# Reviewing a minibinder against a Rhizopus ricin B lectin domain

The starting design was a 67-residue minibinder, modelled with two helices lying against a ricin B lectin domain-containing protein from Rhizopus. All structures and changes in binding described here were computed, and none was checked by experiment.

Target sequence, possibly one domain of the protein: MEHNRLFYIRQIGDDGKKYVGVTSNSSQINSHLTVEPKKANDYDGKQVWYFDDNNQLVNVFTGHLIGYDNSDPGLPGVPVLMQKPNERSPEFQWAYDTNTKRIYNKVKGQDAEWWPHYQNDRAYIVVKKGAHQDPNWDKFEIIYKNK

Starting binder: QELTPEEEAEMERIMEPIFDVVEQLIVDFRAKYGASDEMNELFNRILPRLEEVLRRELKPEILAANQ

Here is the predicted structure of the unmutated complex.
């Protein structure tokens, strides 16, 4: 992955039109990531991401990096991805496997892969090893905005 | 007068590269000077204002081009 280059993260499965993002109040630590249709007329970067120079995944809108939280007991498998400011530990480093199209934690490897968890008509990202009848459910496409 | 879906798509096509540049400058700023919530609040105030100004100035140009 190129450092400091802007991209979208699209879920390939489901309807193929959902993007990973944050909400307006995601400046709080331990907020969930959203999986929602691409926002029209929304240029503040809530669905825009980059890897920093330390392979930490950062949201353009919040400026916060993405963490891994085991403290949320309400989710299948492993708890949610969290936003934590000013963290530089290896557990906040993520990678994208271009062959499998999965996003995974560099410390925990394939045991901590992103999984879209749909609840009612909303979705957020958790870490989970699972199977879904849609073989593309937990695959993501990285779409660079521009060169 | 409201934009048609085609005119709205044209507006977005014009604005998108402008915001790509601005967002990249924000990223480059963070890489050089560090991230802070204070600077983030400033960026979040500026970006909606920039969108508002661009829409206001581009709308008549887009409408005129379709006459």

On binder helix 1, M15 and F19 rested against target Y43, while D20 and E23 formed salt bridges with target K145. Further along, Q24 and V27 met target N4, and R30 hydrogen-bonded to target Y50 and the V60 backbone. Helix 2 ran past target F61 and T62 toward D44, Y43 and N41. Each trial mutated the incumbent, the best binder up to that point.

## 1. E23M

With E23M, the binder was expected to bind more tightly. The helix 1 glutamate had lain against target V60 and paired with K145. Methionine gave up that salt bridge but packed against target L6, Y43, G45, V48 and V60, a largely nonpolar patch that probably suits a flexible, uncharged side chain. Binder E16 also picked up a salt bridge to K145. This design became the incumbent.

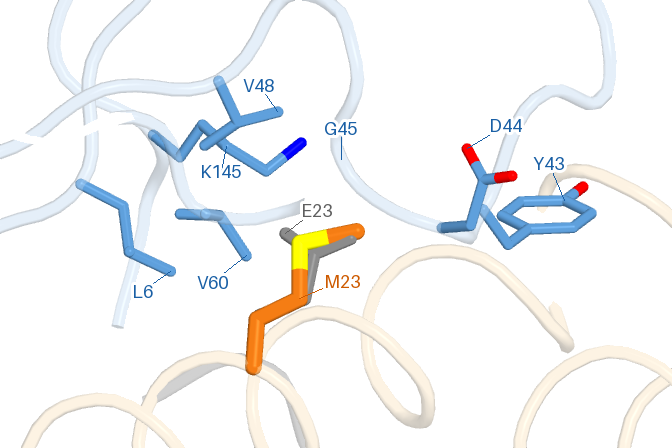
E23M, with the old side chain in gray, the new one in orange and target residues, including L6, Y43, V48, V60 and K145, in blue. Here and below, any dashes link polar atoms that lie close in one sampled model; the discussion ignores those that don't recur across predictions.

## 2. N44R

Predicted binding after N44R was essentially unchanged. On helix 2, arginine kept the asparagine's contact with target F61 and added a hydrogen bond to the T62 backbone. Bonds to target N41 and H64 disappeared elsewhere, possibly offsetting the gain. The incumbent stayed.

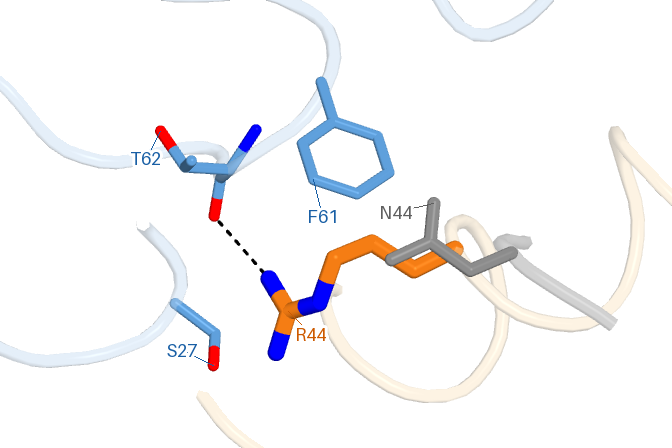
N44R beside target S27, F61 and T62.

## 3. E12S

E12S was evaluated next and, by prediction, neither helped nor hurt binding. Serine preserved the hydrogen bond from helix 1 to target N41 without the glutamate's packing, suggesting that a small polar group was enough here. It was not adopted.

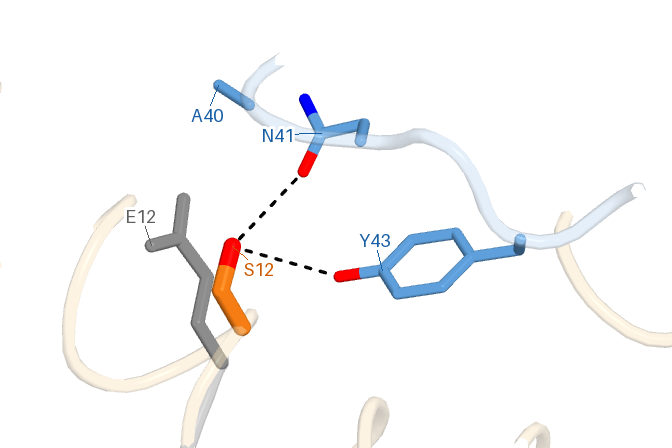
E12S near target A40, N41 and Y43.

## 4. R30K

For R30K, the computed call was that binding was sharply down. Arginine had hydrogen-bonded to the target's V60 backbone, whereas lysine only grazed Y50 and G63. The charge was conserved, so the loss probably reflected the reach and hydrogen-bonding geometry of arginine's guanidinium group. R30 was retained.

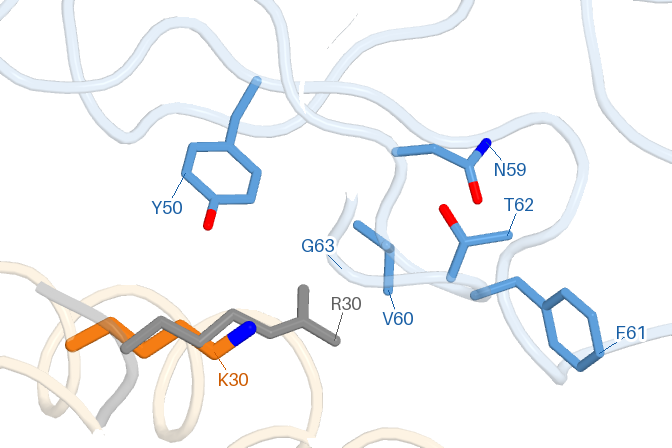
R30K among target Y50, V60 and G63.

## 5. E12H + Q24W + V27Q + N44I

With E12H + Q24W + V27Q + N44I, the binder was expected to bind far less tightly. Binder H12 bonded to target N41 and Y43, Q27 added a bond to target N4, and I44 lay against target S26 and F61. W24 packed on target L6 and K147 but lost the glutamine's bond to the N4 backbone, and binder E16 lost its salt bridge. The new contacts evidently did not compensate, though no single mutation could be blamed. The set was dropped.

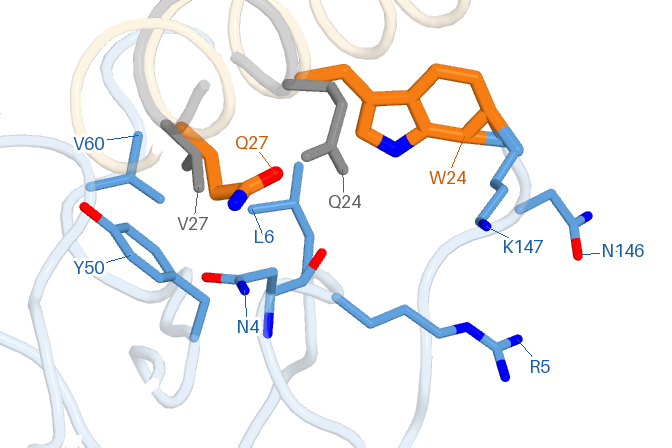
V27Q and Q24W near target N4, L6, Y50 and K147.

## 6. E12S + A35N + S36T + N44R

Predicted binding after E12S + A35N + S36T + N44R improved. In the loop between the helices, A35 had only brushed target G63. Asparagine hydrogen-bonded to the G63 backbone, packed against target P85 and bonded to target N86 through its own backbone. T36 lightly touched P85, where serine had made no lasting contact. S12 and R44 bonded as before to target N41 and T62.

Since E12S and N44R had each been neutral alone, the loop was a plausible source of the gain, but neither loop mutation was isolated. All four were carried into the new incumbent.

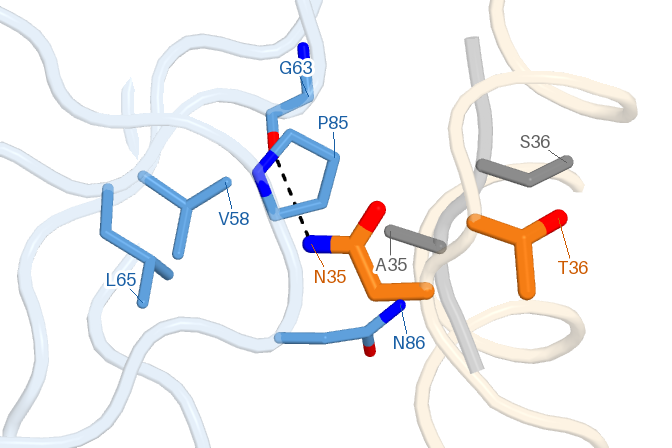
A35N and S36T beside target G63, P85 and N86.

## 7. R44K

When R44K was evaluated, it neither helped nor hurt predicted binding. Lysine still lay against target F61 but lost the bond to the T62 backbone, implying that this bond contributed little. The incumbent kept R44.

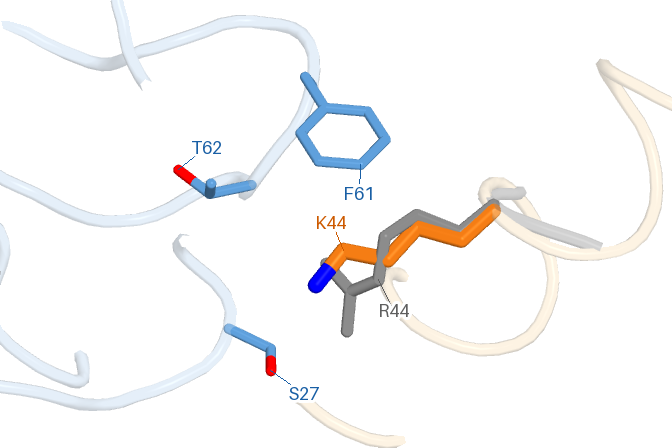
R44K beside target S27, F61 and T62.

## 8. S12N + R30G + N40Y + R44H

The computed call for S12N + R30G + N40Y + R44H was that binding was down. Glycine removed binder R30's bonds to target Y50 and V60, and N12 bonded to target Y43 instead of N41. On helix 2, Y40 traded a bond to the target's T62 backbone for packing on F61, T62 and G63, while H44 bonded to the F61 backbone. Losing R30 was a likely cause, although the other mutations clouded the picture. None was kept.

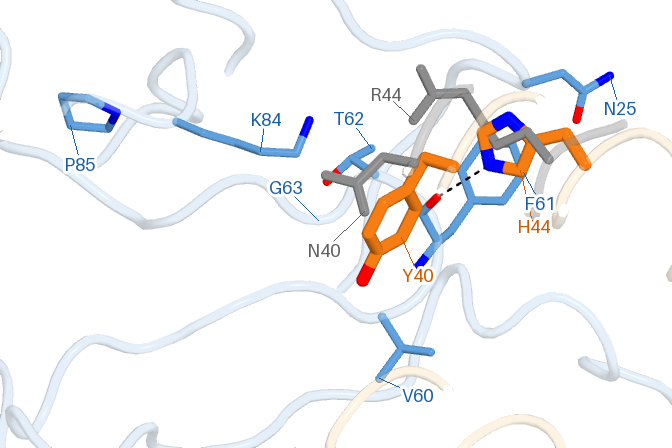
N40Y and R44H near target F61, T62 and G63.

## 9. E16N + F19I + V27Y + N35D

With E16N + F19I + V27Y + N35D, much weaker binding was expected. Binder N16 exchanged the salt bridge to target K145 for a bond to Y43, while I19 and Y27 kept their predecessors' partners. D35 still met target N86 but lost G63 and P85, perhaps because aspartate cannot donate a side-chain hydrogen bond to a backbone carbonyl. Binder Q24 and R30 also lost bonds to target N4 and Y50, respectively. The cause remained unresolved, and the incumbent stood.

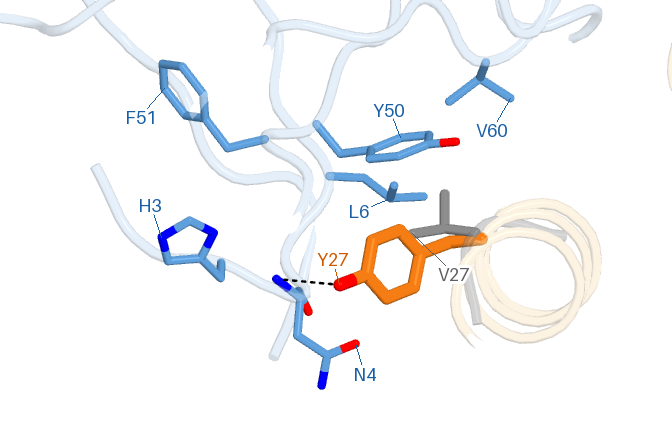
V27Y near target N4, L6 and Y50.

## 10. D20N + R30E + A31G + L47A

Predicted binding after D20N + R30E + A31G + L47A was greatly reduced. The binder could not be placed reliably, so its new contacts were unknown. The mutations removed the charge that paired with target K145, reversed the charge at binder position 30, put a flexible glycine in helix 1 and shortened the side chain resting on target D44. Any of these could have contributed, and all were discarded.

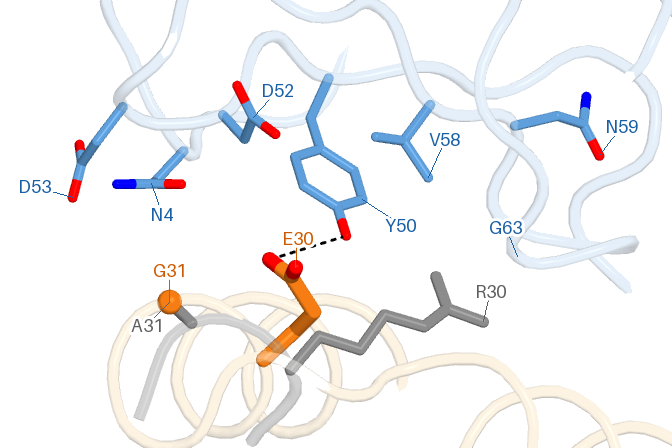
R30E and A31G with target N4, Y50 and D53.

## 11. E16Q + F19M + M23I + D37Y

Evaluation of E16Q + F19M + M23I + D37Y predicted that the set badly hurt binding. Again, no trustworthy pose emerged. In the incumbent, E16 had paired with target K145, F19 had rested on target Y43, M23 had covered the nonpolar patch, and D37 had skimmed target P85. A shorter, branched isoleucine might fit that patch poorly, but this was not tested alone. The incumbent remained.

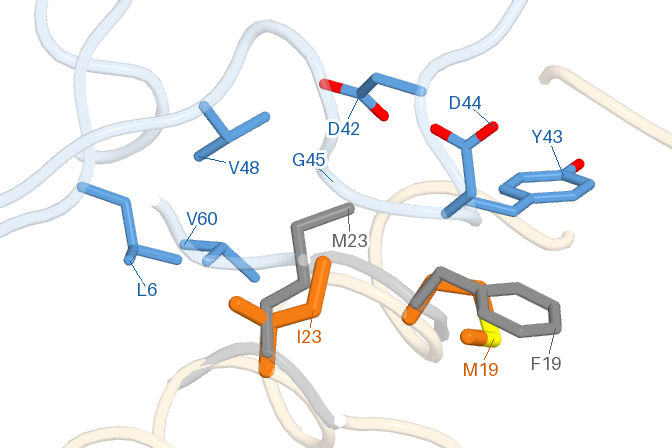
M23I and F19M with target L6, Y43, V48 and V60.

## 12. R30W

For R30W, the prediction was that binding was steeply down. Tryptophan packed against target Y50, V60 and G63 but made neither of arginine's hydrogen bonds. Covering this site apparently could not substitute for satisfying its polar groups, and the mutation was rejected.

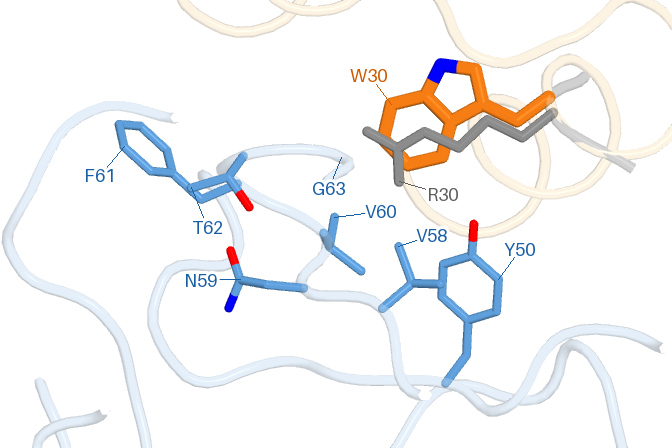
R30W among target Y50, V60 and G63.

## 13. F19L + N35F + D37F + R44K

With F19L + N35F + D37F + R44K, the binder was expected to hold much less tightly. The pose shifted. Binder L19 still met target Y43, but F35, F37 and K44 made no persistent contact, and R30 and N40 lost their bonds to the target backbone. R44K had been tolerated alone, casting suspicion on the other mutations or the combination, including the loss of N35's bonds. The set was not kept.

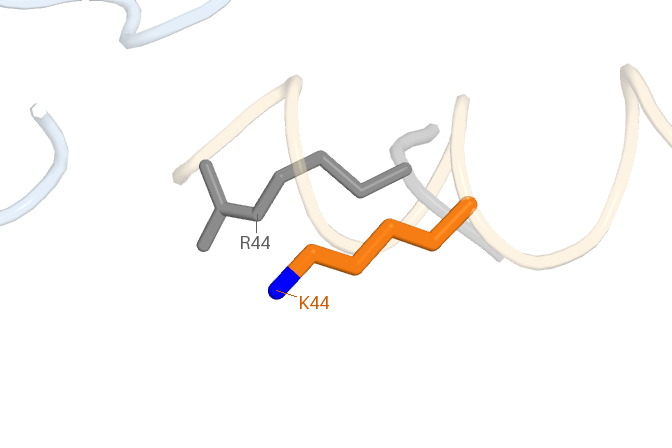
R44K, with the old binder laid onto the new pose and no target residue close enough to draw.

## 14. A31H

Predicted binding after A31H stayed about the same. The helix 1 alanine had only grazed target N4 and D53, while histidine hydrogen-bonded to D53. A bond at the rim may gain little over bonding to water. A31 stayed.

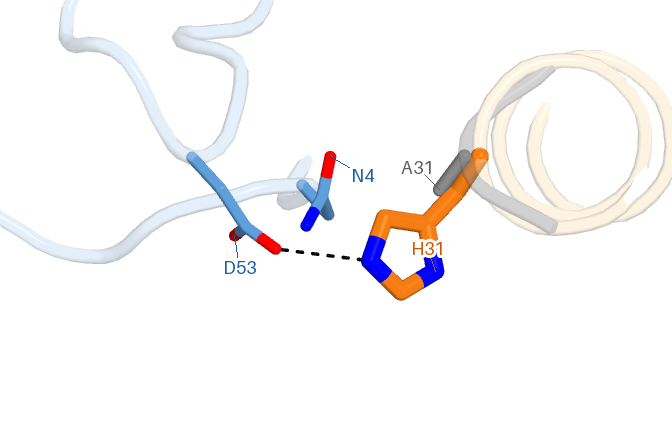
A31H near target N4 and D53.

## 15. Q24R + R30K + A31I + D37E

Q24R + R30K + A31I + D37E was evaluated and predicted to hurt binding severely. Binder R24 kept the bond to the target's N4 backbone, I31 packed on N4, and E37 reached target H64 and P85. K30 again made only glancing contacts, and binder E16 lost its salt bridge. R30K had been very costly alone, so it could account for this result. The incumbent held.

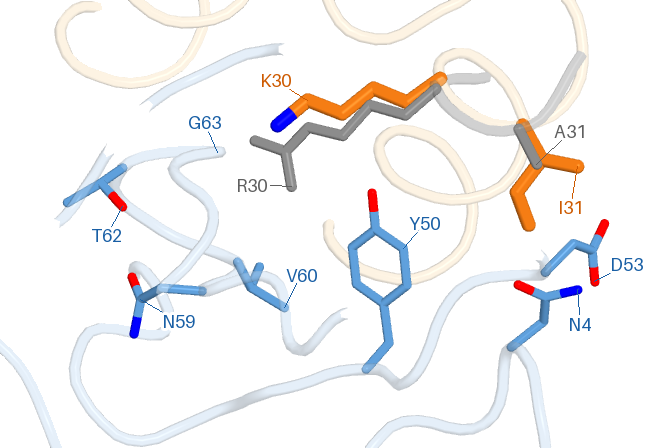
R30K and A31I near target N4, Y50, V60 and G63.

## 16. R44M

The computed call for R44M was that binding was flat. Methionine packed against target F61 and T62 without arginine's backbone bond. Together with the asparagine and lysine results, this suggested that the position needed neither a charge nor that bond. R44 remained.

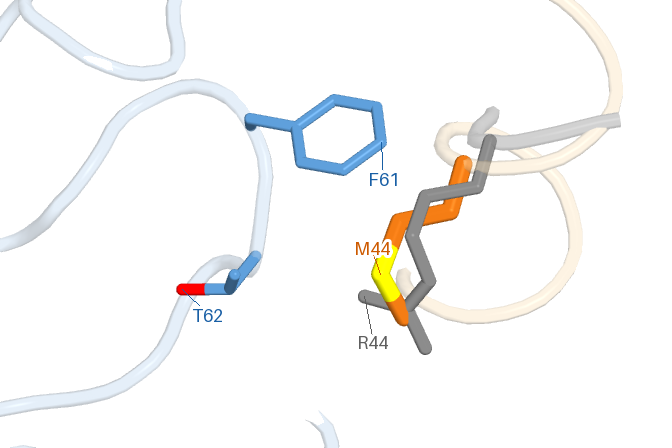
R44M beside target F61 and T62.

## 17. E16I

With E16I, the binder was expected to bind about as tightly. Isoleucine gave up the salt bridge to target K145 and only brushed Y43. The bridge thus seemed dispensable, perhaps because binder D20 also paired with K145, which made it a poor explanation for earlier losses. The mutation was not adopted.

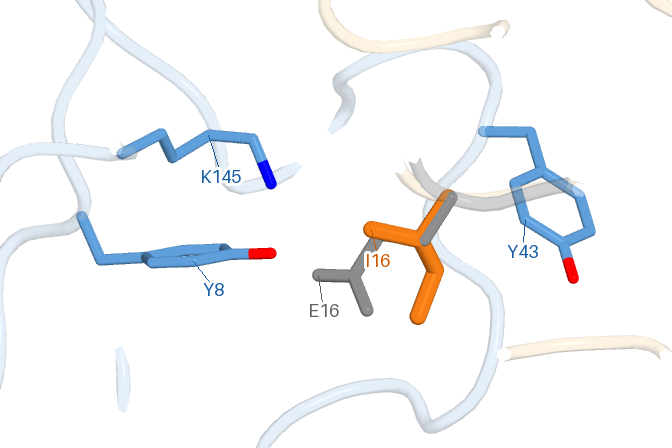
E16I near target Y8, Y43 and K145.

## 18. R30L

Predicted binding after R30L was much reduced. Leucine scarcely reached target Y50 and could form neither of arginine's hydrogen bonds, and binder N40 lost its bond to the target's T62 backbone. Like lysine and tryptophan, it probably left this polar site unsatisfied. The incumbent was unchanged.

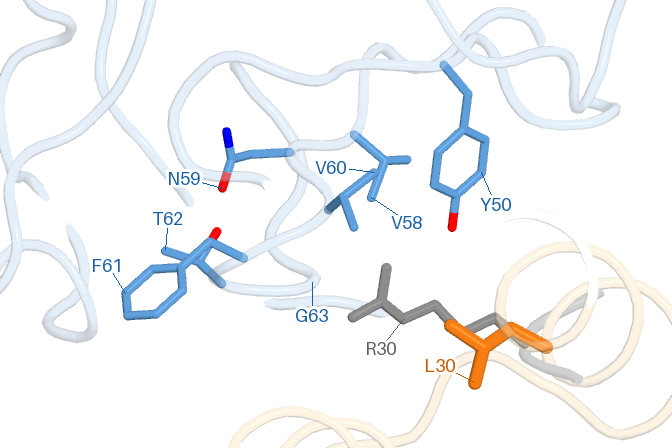
R30L among target Y50, V60 and T62.

## The final design

The best design came from trial 6 and carried E12S + E23M + A35N + S36T + N44R. It was predicted to bind far better than the start, with a confidently modelled interface.

Final binder: QELTPEEEAEMSRIMEPIFDVVMQLIVDFRAKYGNTDEMNELFRRILPRLEEVLRRELKPEILAANQ

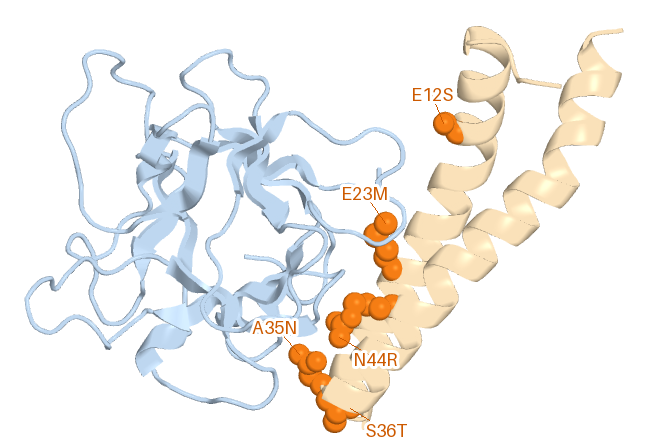
The whole final complex, with the target in pale blue, the binder in pale orange and side chains that differ from the start as orange spheres.

## What this target wants

The predictions most clearly favored two features of binder helix 1: methionine at 23, covering target L6, Y43, V48 and V60, and arginine at 30, bonding to target Y50 and the V60 backbone. Every design that replaced R30 fared worse. With less certainty, they favored a loop asparagine at 35 that bonds to the target's G63 backbone and reaches P85 and N86.

Supporting contacts came from binder M15, F19 and E51 on target Y43, D20 on target K145, Q24 and V27 around target N4, N40 on target T62 and L47 on target D44. None was tested alone, so their chemistry is a sensible default. Binder positions 12, 16, 31 and 44 tolerated the single mutations tried, with no predicted gain.

The predictions argued against returning to glutamate at 23, replacing R30 even with lysine, and assuming that more packing or another peripheral hydrogen bond will strengthen binding. They favored nonpolar coverage of the target's patch around V48, alongside well-placed hydrogen bonds to its backbone from V60 to G63.